# Fitting a helical minibinder to an HxlR-type protein

The starting design is a 75-residue minibinder aimed at an HxlR-type helix-turn-helix protein from Actinomycetes.

Target: MIENPVPDWVFRVDCPSRPILDQIADKWSVMAMAVLEEPHRFNEIKRRLEGVTQRVLTQTLRRLERNGMVERKVLPTSPVGVQYSLTPLGRSLQEPFGHLYNWTVEHADEIQQRQQDYDARTTSPDGSTQAQAQALSPAPAPAAGQ

Starting design: SARLRRFQRYAQRRLRRLAREAIRRGLTLEEFLEAKRRVVRELLRLARDPDEEMAVKFAGVLARAEFERGLRRRQ

Modelled complex:
Amino acid sequence: MIENPVPDWVFRVDCPSRPILDQIADKWSVMAMAVLEEPHRFNEIKRRLEGVTQRVLTQTLRRLERNGMVERKVLPTSPVGVQYSLTPLGRSLQEPFGHLYNWTVEHADEIQQRQQDYDARTTSPDGSTQAQAQALSPAPAPAAGQ
Amino acid sequence: SARLRRFQRYAQRRLRRLAREAIRRGLTLEEFLEAKRRVVRELLRLARDPDEEMAVKFAGVLARAEFERGLRRRQ
């Protein structure tokens, strides 16, 4: 039997969506865009994103601006302020991100349990299985009657 | 966390109900967004930590999307 040498389908490396996903589908981008449903200044965004550093948030907002998701506006205030907001393109991405975020919340406990189970199995290749078997085997006579 | 899942579902129900009512009443987007801000502010006062605050924000995002789809269907 002769098969075609090319698979039925493949995610090509030059597919335009792969580099876009690399640039926008990270946790700080998802969260920053949720905060930017309304316009905010940098420090307001940072305060709402626990754990983000100034450097990481700066890089995230710059990527989002470069990709056309966020616009940056210098405000004529004293002192001068900078405000960020979503473009129409950025707003169109919020719904997919919202569904993804909801999925992660819904399944977080199960995923954590599966991670813990995996780590226990790979850290102790036979220990958890054999330790469990010994713990579950009360039938072997206790050392008392030996 | 079980509390985070329950709070997310609560926020989603509140905001989806708002969107559906706004579609039924024929609100403009501006009127809906004003009502949404009030509900979001109320939910944020109930939120215990940043994770629950983010759940409120995304529930609001999804409610707006539902309302905007309802607007398009009326055209």
């Amino acid at each position: 039997m002769i098969e075609n040498p090319v698979p039925d389908w493949v995610f090509r490396v030059d597919c335009p969506s792969r580099p876009i996903l690399d640039q926008i589908a990270d946790k700080w981008s998802v969260m920053a865009m949720a905060v930017l449903e309304e316009p905010h200044r940098f420090n307001e965004i940072k305060r709402r994103l626990e754990g983000v550093t100034q450097r990481v948030l700066t890089q995230t907002l710059r990527r989002l601006e470069r990709n056309g998701m966020v616009e940056r506006k210098v405000l004529p205030t004293s002192p001068v302020g900078v405000q960020y907001s979503l473009t129409p393109l950025g707003r169109s991405l919020q719904e997919p991100f919202g569904h993804l975020y909801n999925w992660t919340v819904e399944h977080a406990d199960e995923i954590q349990q599966r991670q813990q189970d995996y780590d226990a199995r790979t850290t102790s290749p036979d220990g958890s299985t054999q330790a469990q078997a010994q713990a579950l085997s009360p039938a072997p006579a206790p050392a008392a009657g030996q | 966390s079980a509390r985070l899942r329950r709070f997310q579902r609560y926020a989603q129900r509140r905001l989806r109900r708002l969107a559906r009512e706004a579609i039924r009443r024929g609100l403009t987007l501006e009127e809906f967004l004003e009502a949404k801000r009030r509900v979001v502010r109320e939910l944020l006062r109930l939120a215990r930590d940043p994770d629950e605050e983010m759940a409120v924000k995304f529930a609001g995002v999804l409610a707006r999307a539902e309302f905007e789809r309802g607007l398009r269907r009326r055209q």

Binder helix 3 lies across target A34, Y101 and the stretch from Q94 to H99. Helix 1 runs beside target N102, V105, E106 and D109, while helix 2 forms salt bridges with target E37 and E38.

Every structure and outcome here comes from computer prediction, not from experiment. Each design changes binder residues in the parent, the best design so far.

## 1. F58→L

Binder F58 rests against target V30, A34, F97, G98 and Y101. With leucine, the design is predicted to bind more weakly than the parent. L58 reaches only A34 and Y101, and hydrogen bonds to target N102 and Y101 disappear elsewhere. Leucine's shape may suit this hydrophobic patch poorly.

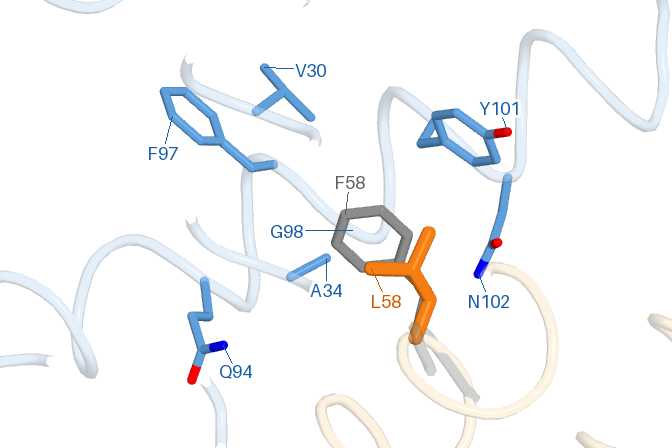
F58→L beside target V30, A34, F97 and Y101, with the old side chain gray, the new one orange and target residues blue. The close-ups each come from a single predicted structure, whose polar contacts are dashed; only those that persist from model to model count as bonds in the text.

## 2. L62→V

Binder L62 lies over target E95, G98 and H99. The valine design scores below the parent. V62 loses E95, probably because it is shorter, and binder Q12 loses its hydrogen bond to target N102.

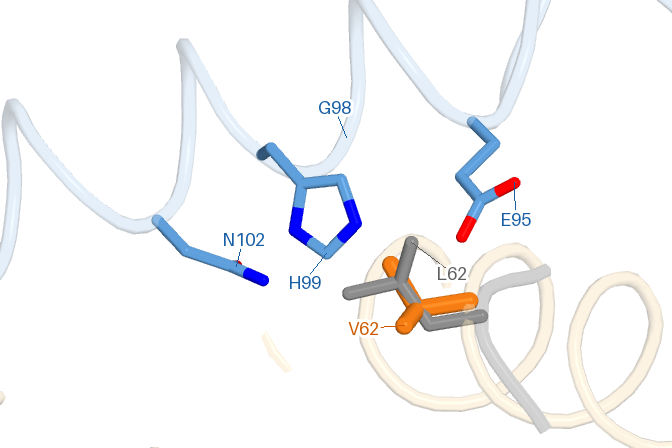
L62→V with target E95, G98 and H99.

## 3. A55→F

Binder A55 just grazes target Y101. Phenylalanine is predicted to weaken binding greatly, and no reliable complex emerges. There may be too little room for a ring.

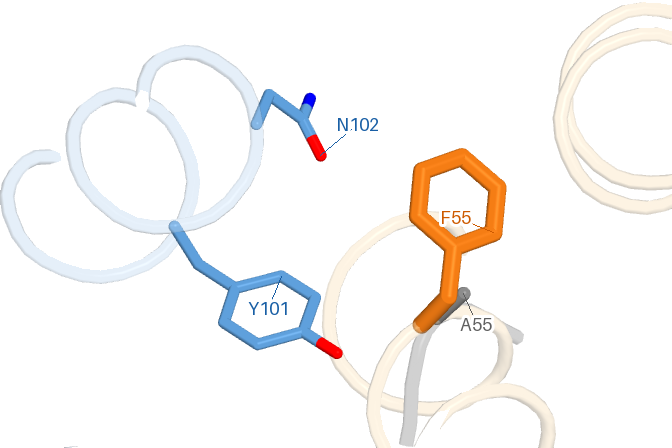
A55→F with target Y101 and N102.

## 4. F58→V

Valine now replaces the binder ring that spans target V30, A34, F97, G98 and Y101. This design scores about level with the parent, which is retained. V58 touches only G98 and Y101. The contacts do not explain why valine fares better than leucine.

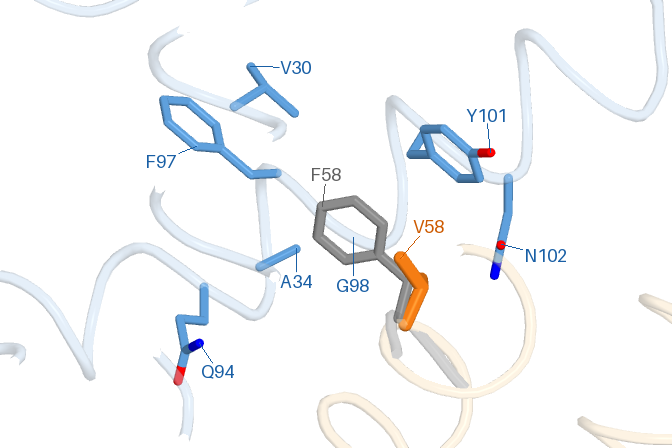
F58→V with target V30, A34, F97, G98 and Y101.

## 5. A2→Y

Binder A2 has only marginal contact with target D109. Tyrosine leaves predicted binding essentially unchanged and is not kept. It is just as peripheral, suggesting that this side chain contributes little.

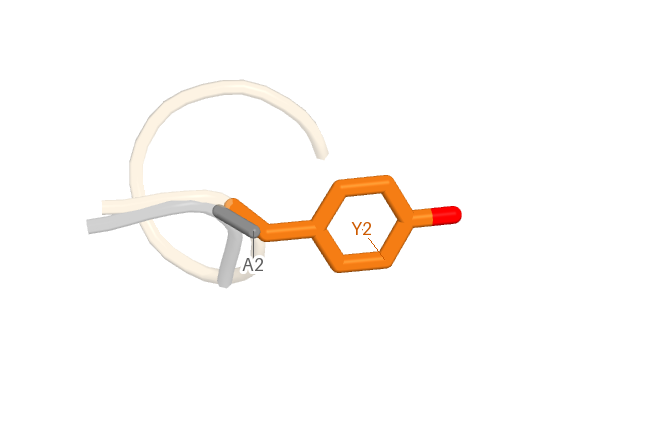
A2→Y, with no target residue close enough to be drawn.

## 6. A2→R/F58→L

Binder A2 skims target D109, while F58 covers the patch around target Y101. Together the changes are predicted to weaken binding. R2 forms no salt bridge, and L58 again misses target V30 and F97. The result resembles design 1, so leucine is the likelier cause.

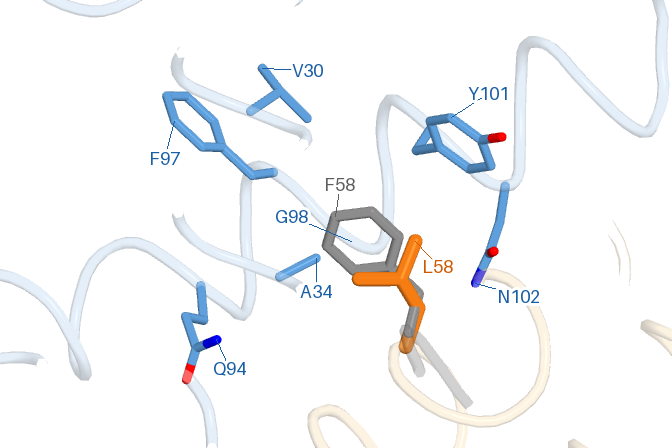
F58→L with target V30, A34, F97, G98 and Y101.

## 7. R37→K/M54→V/R64→S

Binder R37 pairs with target E38, M54 touches target M31 and Y101, and R64 sits against the like-charged target R91. The design scores below the parent. K37 loses the salt bridge, V54 loses M31 and S64 leaves R91. These losses may outweigh any relief from repulsion, though their shares cannot be separated.

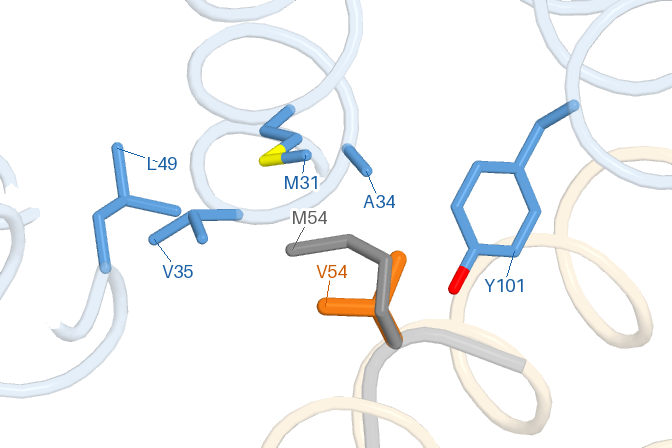
M54→V with target M31, A34 and Y101.

## 8. R5→N/L62→F

Binder R5 touches target V105 and E106 and pairs with D109, while L62 covers target E95, G98 and H99. The new design is predicted to bind more weakly. F62 adds contact with target N102, but N5 scarcely reaches the target, and binder R9 loses its salt bridge to target E106. Poorer charge pairing along helix 1 may be responsible.

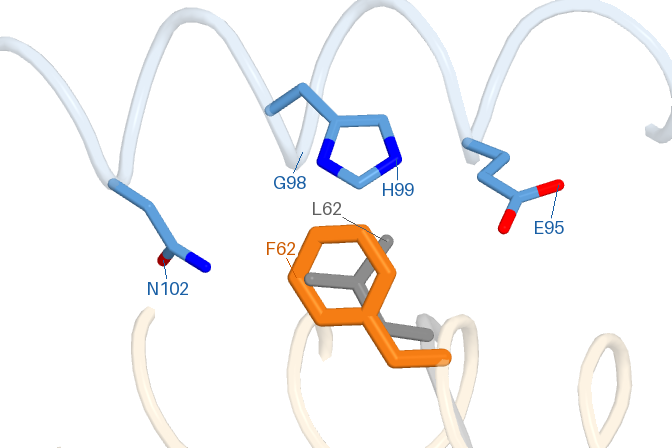
L62→F with target E95, G98, H99 and N102.

## 9. M54→F/L62→M/R64→Y

Along binder helix 3, M54 meets target M31 and Y101, L62 meets E95, G98 and H99, and R64 meets R91. The combination scores far below the parent, with no dependable placement of the binder. The new rings may crowd the interface, but no single change can be blamed.

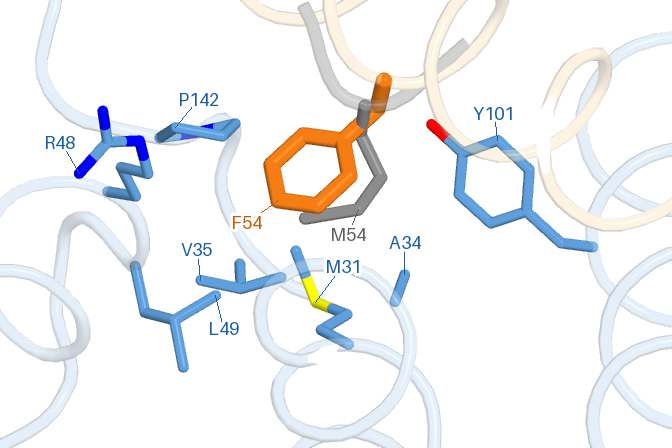
M54→F with target M31, A34, V35 and Y101.

## 10. L62→Q

Glutamine replaces the binder leucine over target E95, G98 and H99. Binding is predicted to weaken. Q62 hydrogen-bonds to the backbone of E95 but leaves G98 and H99. The polar contact apparently does not repay the lost nonpolar coverage.

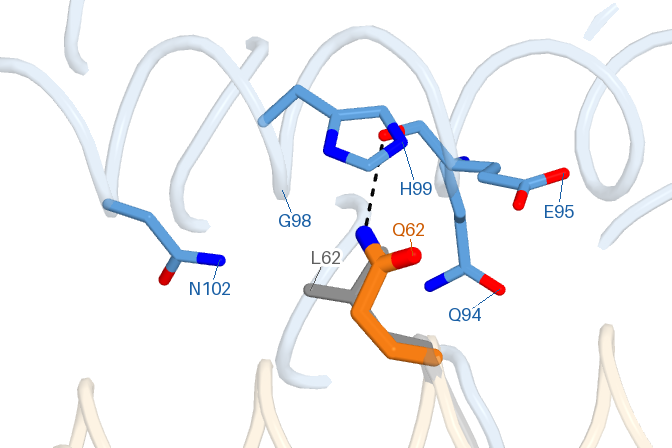
L62→Q with target E95, G98 and H99.

## 11. L4→K/L62→A

Binder L4 leans on target V105, and L62 on target E95, G98 and H99. This design is predicted to bind much more weakly, and its position on the target is uncertain. Giving up hydrophobic side chains on both helices at once may remove too much support.

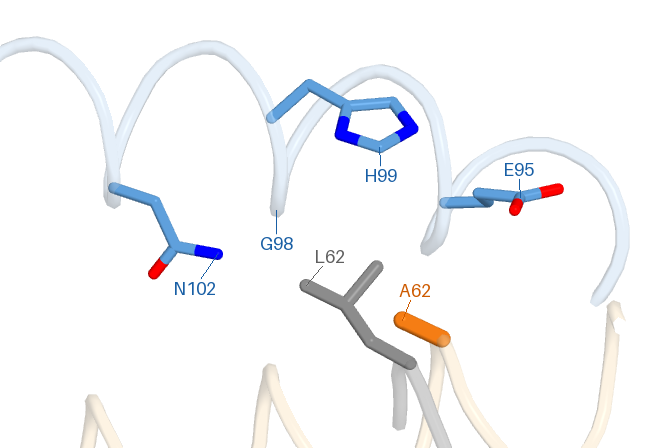
L62→A with target E95, G98 and H99.

## 12. P50→Y

Binder P50, early in helix 3, touches target E50. The tyrosine design scores far below the parent and yields no trustworthy complex. A bulky aromatic group may suit this acidic loop site poorly, although there are no contacts to confirm it.

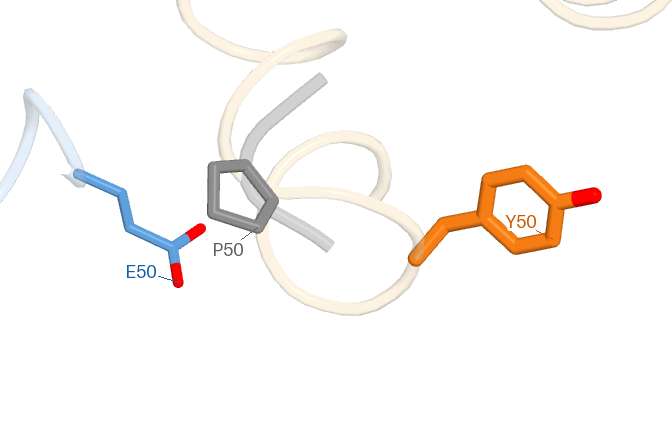
P50→Y laid onto the parent's pose, beside target E50.

## 13. L4→F/V61→I

Binder L4 contacts target V105, and V61 contacts target E37 and Q94. The design is predicted to bind more tightly and becomes the parent. F4 keeps V105, while I61 also reaches target A34. Binder Q8 gains a hydrogen bond to target N102 as R5 loosens its hold. Isoleucine's extra carbon plausibly fills a gap, but neither change is tried alone.

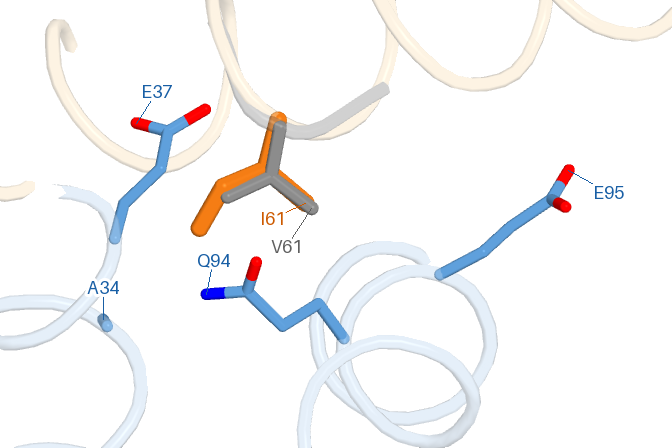
V61→I with target A34, E37 and Q94.

## 14. F4→Y/I61→K/R64→Y

Binder F4 touches target V105, I61 sits among target A34, E37 and Q94, and R64 adjoins target R91. These changes are predicted to weaken binding sharply, leaving no convincing arrangement. Burying a lysine near A34 could be costly, though either tyrosine may contribute.

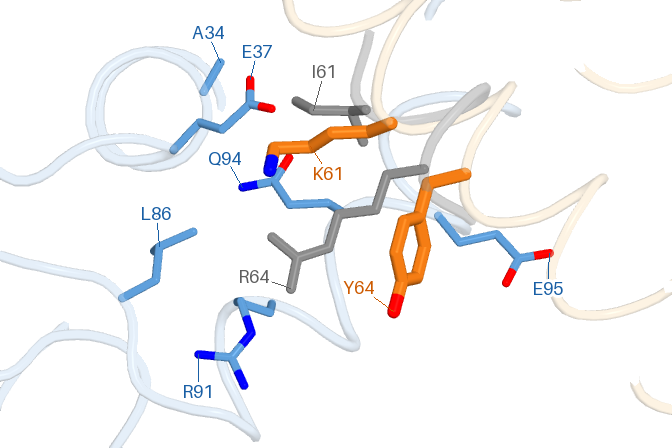
I61→K/R64→Y with target A34, E37, R91 and Q94.

## 15. R5→K/D51→G/A65→R

In this parent, binder R5 only brushes target V105, E106 and D109, D51 brushes target Y101, and A65 rests on target E95. The design scores far below the parent and cannot be placed reliably. Glycine may destabilize helix 3, or arginine may crowd a close approach.

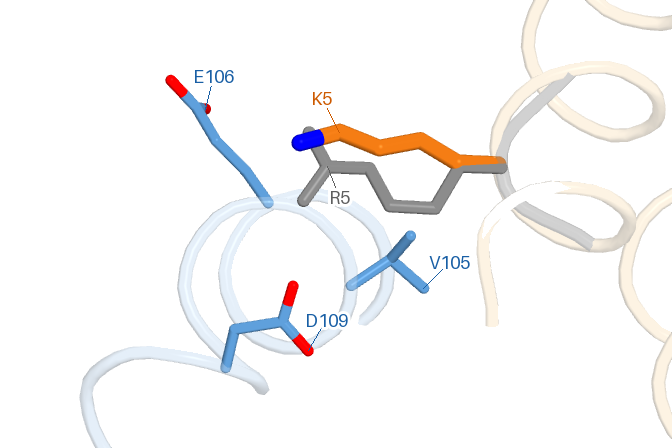
R5→K laid onto the parent's pose, with target V105, E106 and D109.

## 16. F4→L/Q8→N/P50→R

Binder F4 and Q8 touch target V105, Q8 hydrogen-bonds to target N102, and P50 hardly meets target E50. The changes are predicted to strengthen binding, and all are carried forward. The restored L4 and the shorter N8 preserve those contacts, while R50 forms a salt bridge with target E50. Binder R9 also regains its bridge to target E106. Better charge pairing is a plausible reason, though no change is isolated.

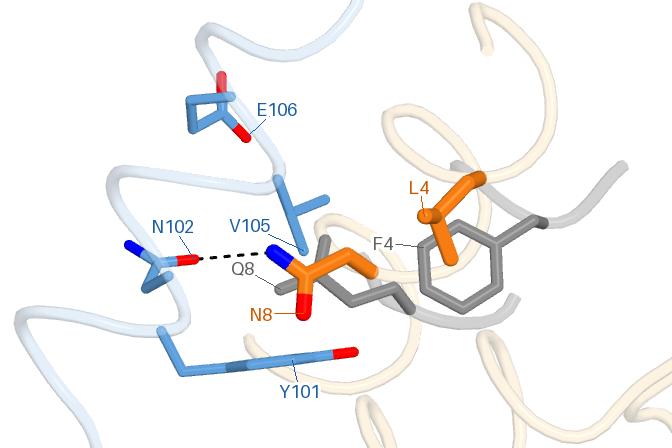
Q8→N/F4→L with target N102, V105 and E106.

## 17. K57→L

Binder K57 touches target A34 and forms a salt bridge with target E37. The leucine design scores above the parent and replaces it. L57 gives up E37 and settles against target A34 and V35. Binder R50 now hydrogen-bonds to the backbone of target R47, and binder E53 pairs with target R48. Leucine probably suits this nonpolar spot better and may let its neighbors sit closer.

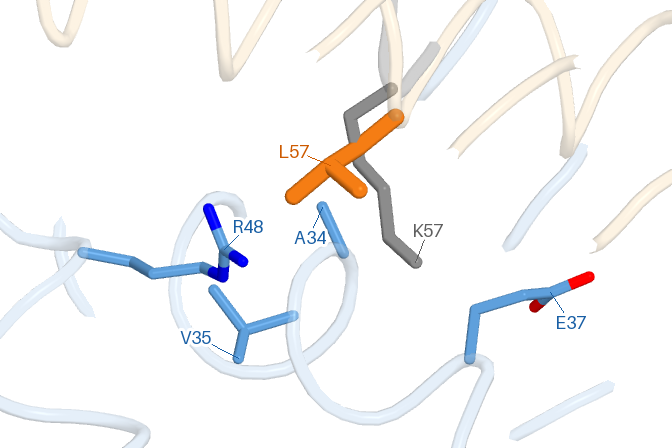
K57→L with target A34, V35, E37 and R48.

## 18. R37→F/M54→Q/F58→Y

Binder R37 pairs with target E38, M54 touches target M31 and Y101, and F58 spans the patch from target V30 to Y101. The design is predicted to bind far more weakly and is discarded. F37 cannot form the salt bridge, Q54 loses M31 and Y58 loses V30. Binder contacts with target R48 and E50 also vanish. Added polarity in the hydrophobic center and lost charge pairs around it may both matter.

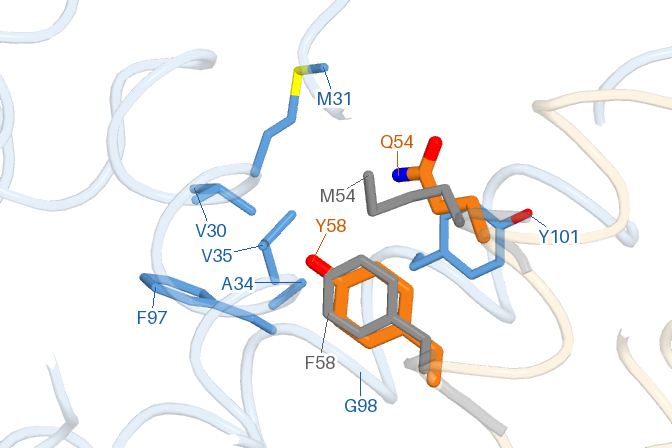
F58→Y/M54→Q with target V30, M31, F97 and Y101.

## What this target favors

Design 17 is the best overall. It differs from the start by Q8→N/P50→R/K57→L/V61→I, scores far above it and has a confidently predicted interface.

Final design: SARLRRFNRYAQRRLRRLAREAIRRGLTLEEFLEAKRRVVRELLRLARDRDEEMAVLFAGILARAEFERGLRRRQ

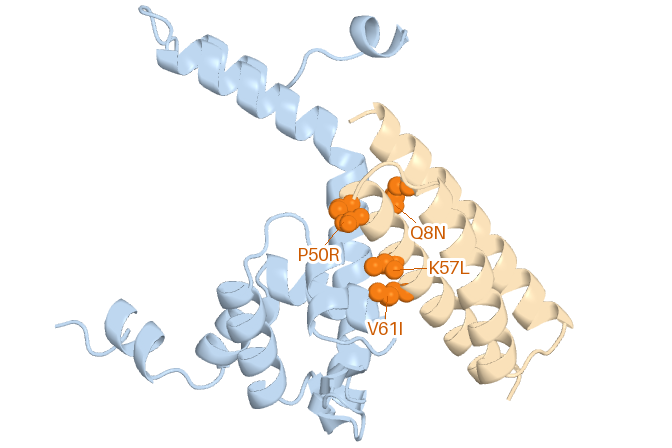
The final complex, with the target pale blue, the binder pale orange and side chains that differ from the start as orange spheres.

The predictions favor a nonpolar face on binder helix 3. M54, L57, F58 and I61 cover target M31, A34, V35 and Y101, while L62 covers target G98 and H99. Leucine at 57 has the clearest support, outscoring a salt-bridging lysine as a single change. Position 62 prefers leucine to valine or glutamine. At 58, phenylalanine makes the broadest contact, yet valine does about as well.

Around this center, the favored design uses polar and charged side chains. Binder N8 hydrogen-bonds to target N102, with L4 resting on V105 nearby. Binder R5, R9, K36, R37 and R69 pair with target acids, E53 pairs with target R48, and R50 reaches the backbone of target R47. Most of these are never changed alone, so their individual value is uncertain.

The predictions disfavor phenylalanine at 55, tyrosine at 50 and leucine at 58. Combinations that put polar or charged groups at 54, 58 or 61 also fare poorly, suggesting that the center is best kept hydrophobic.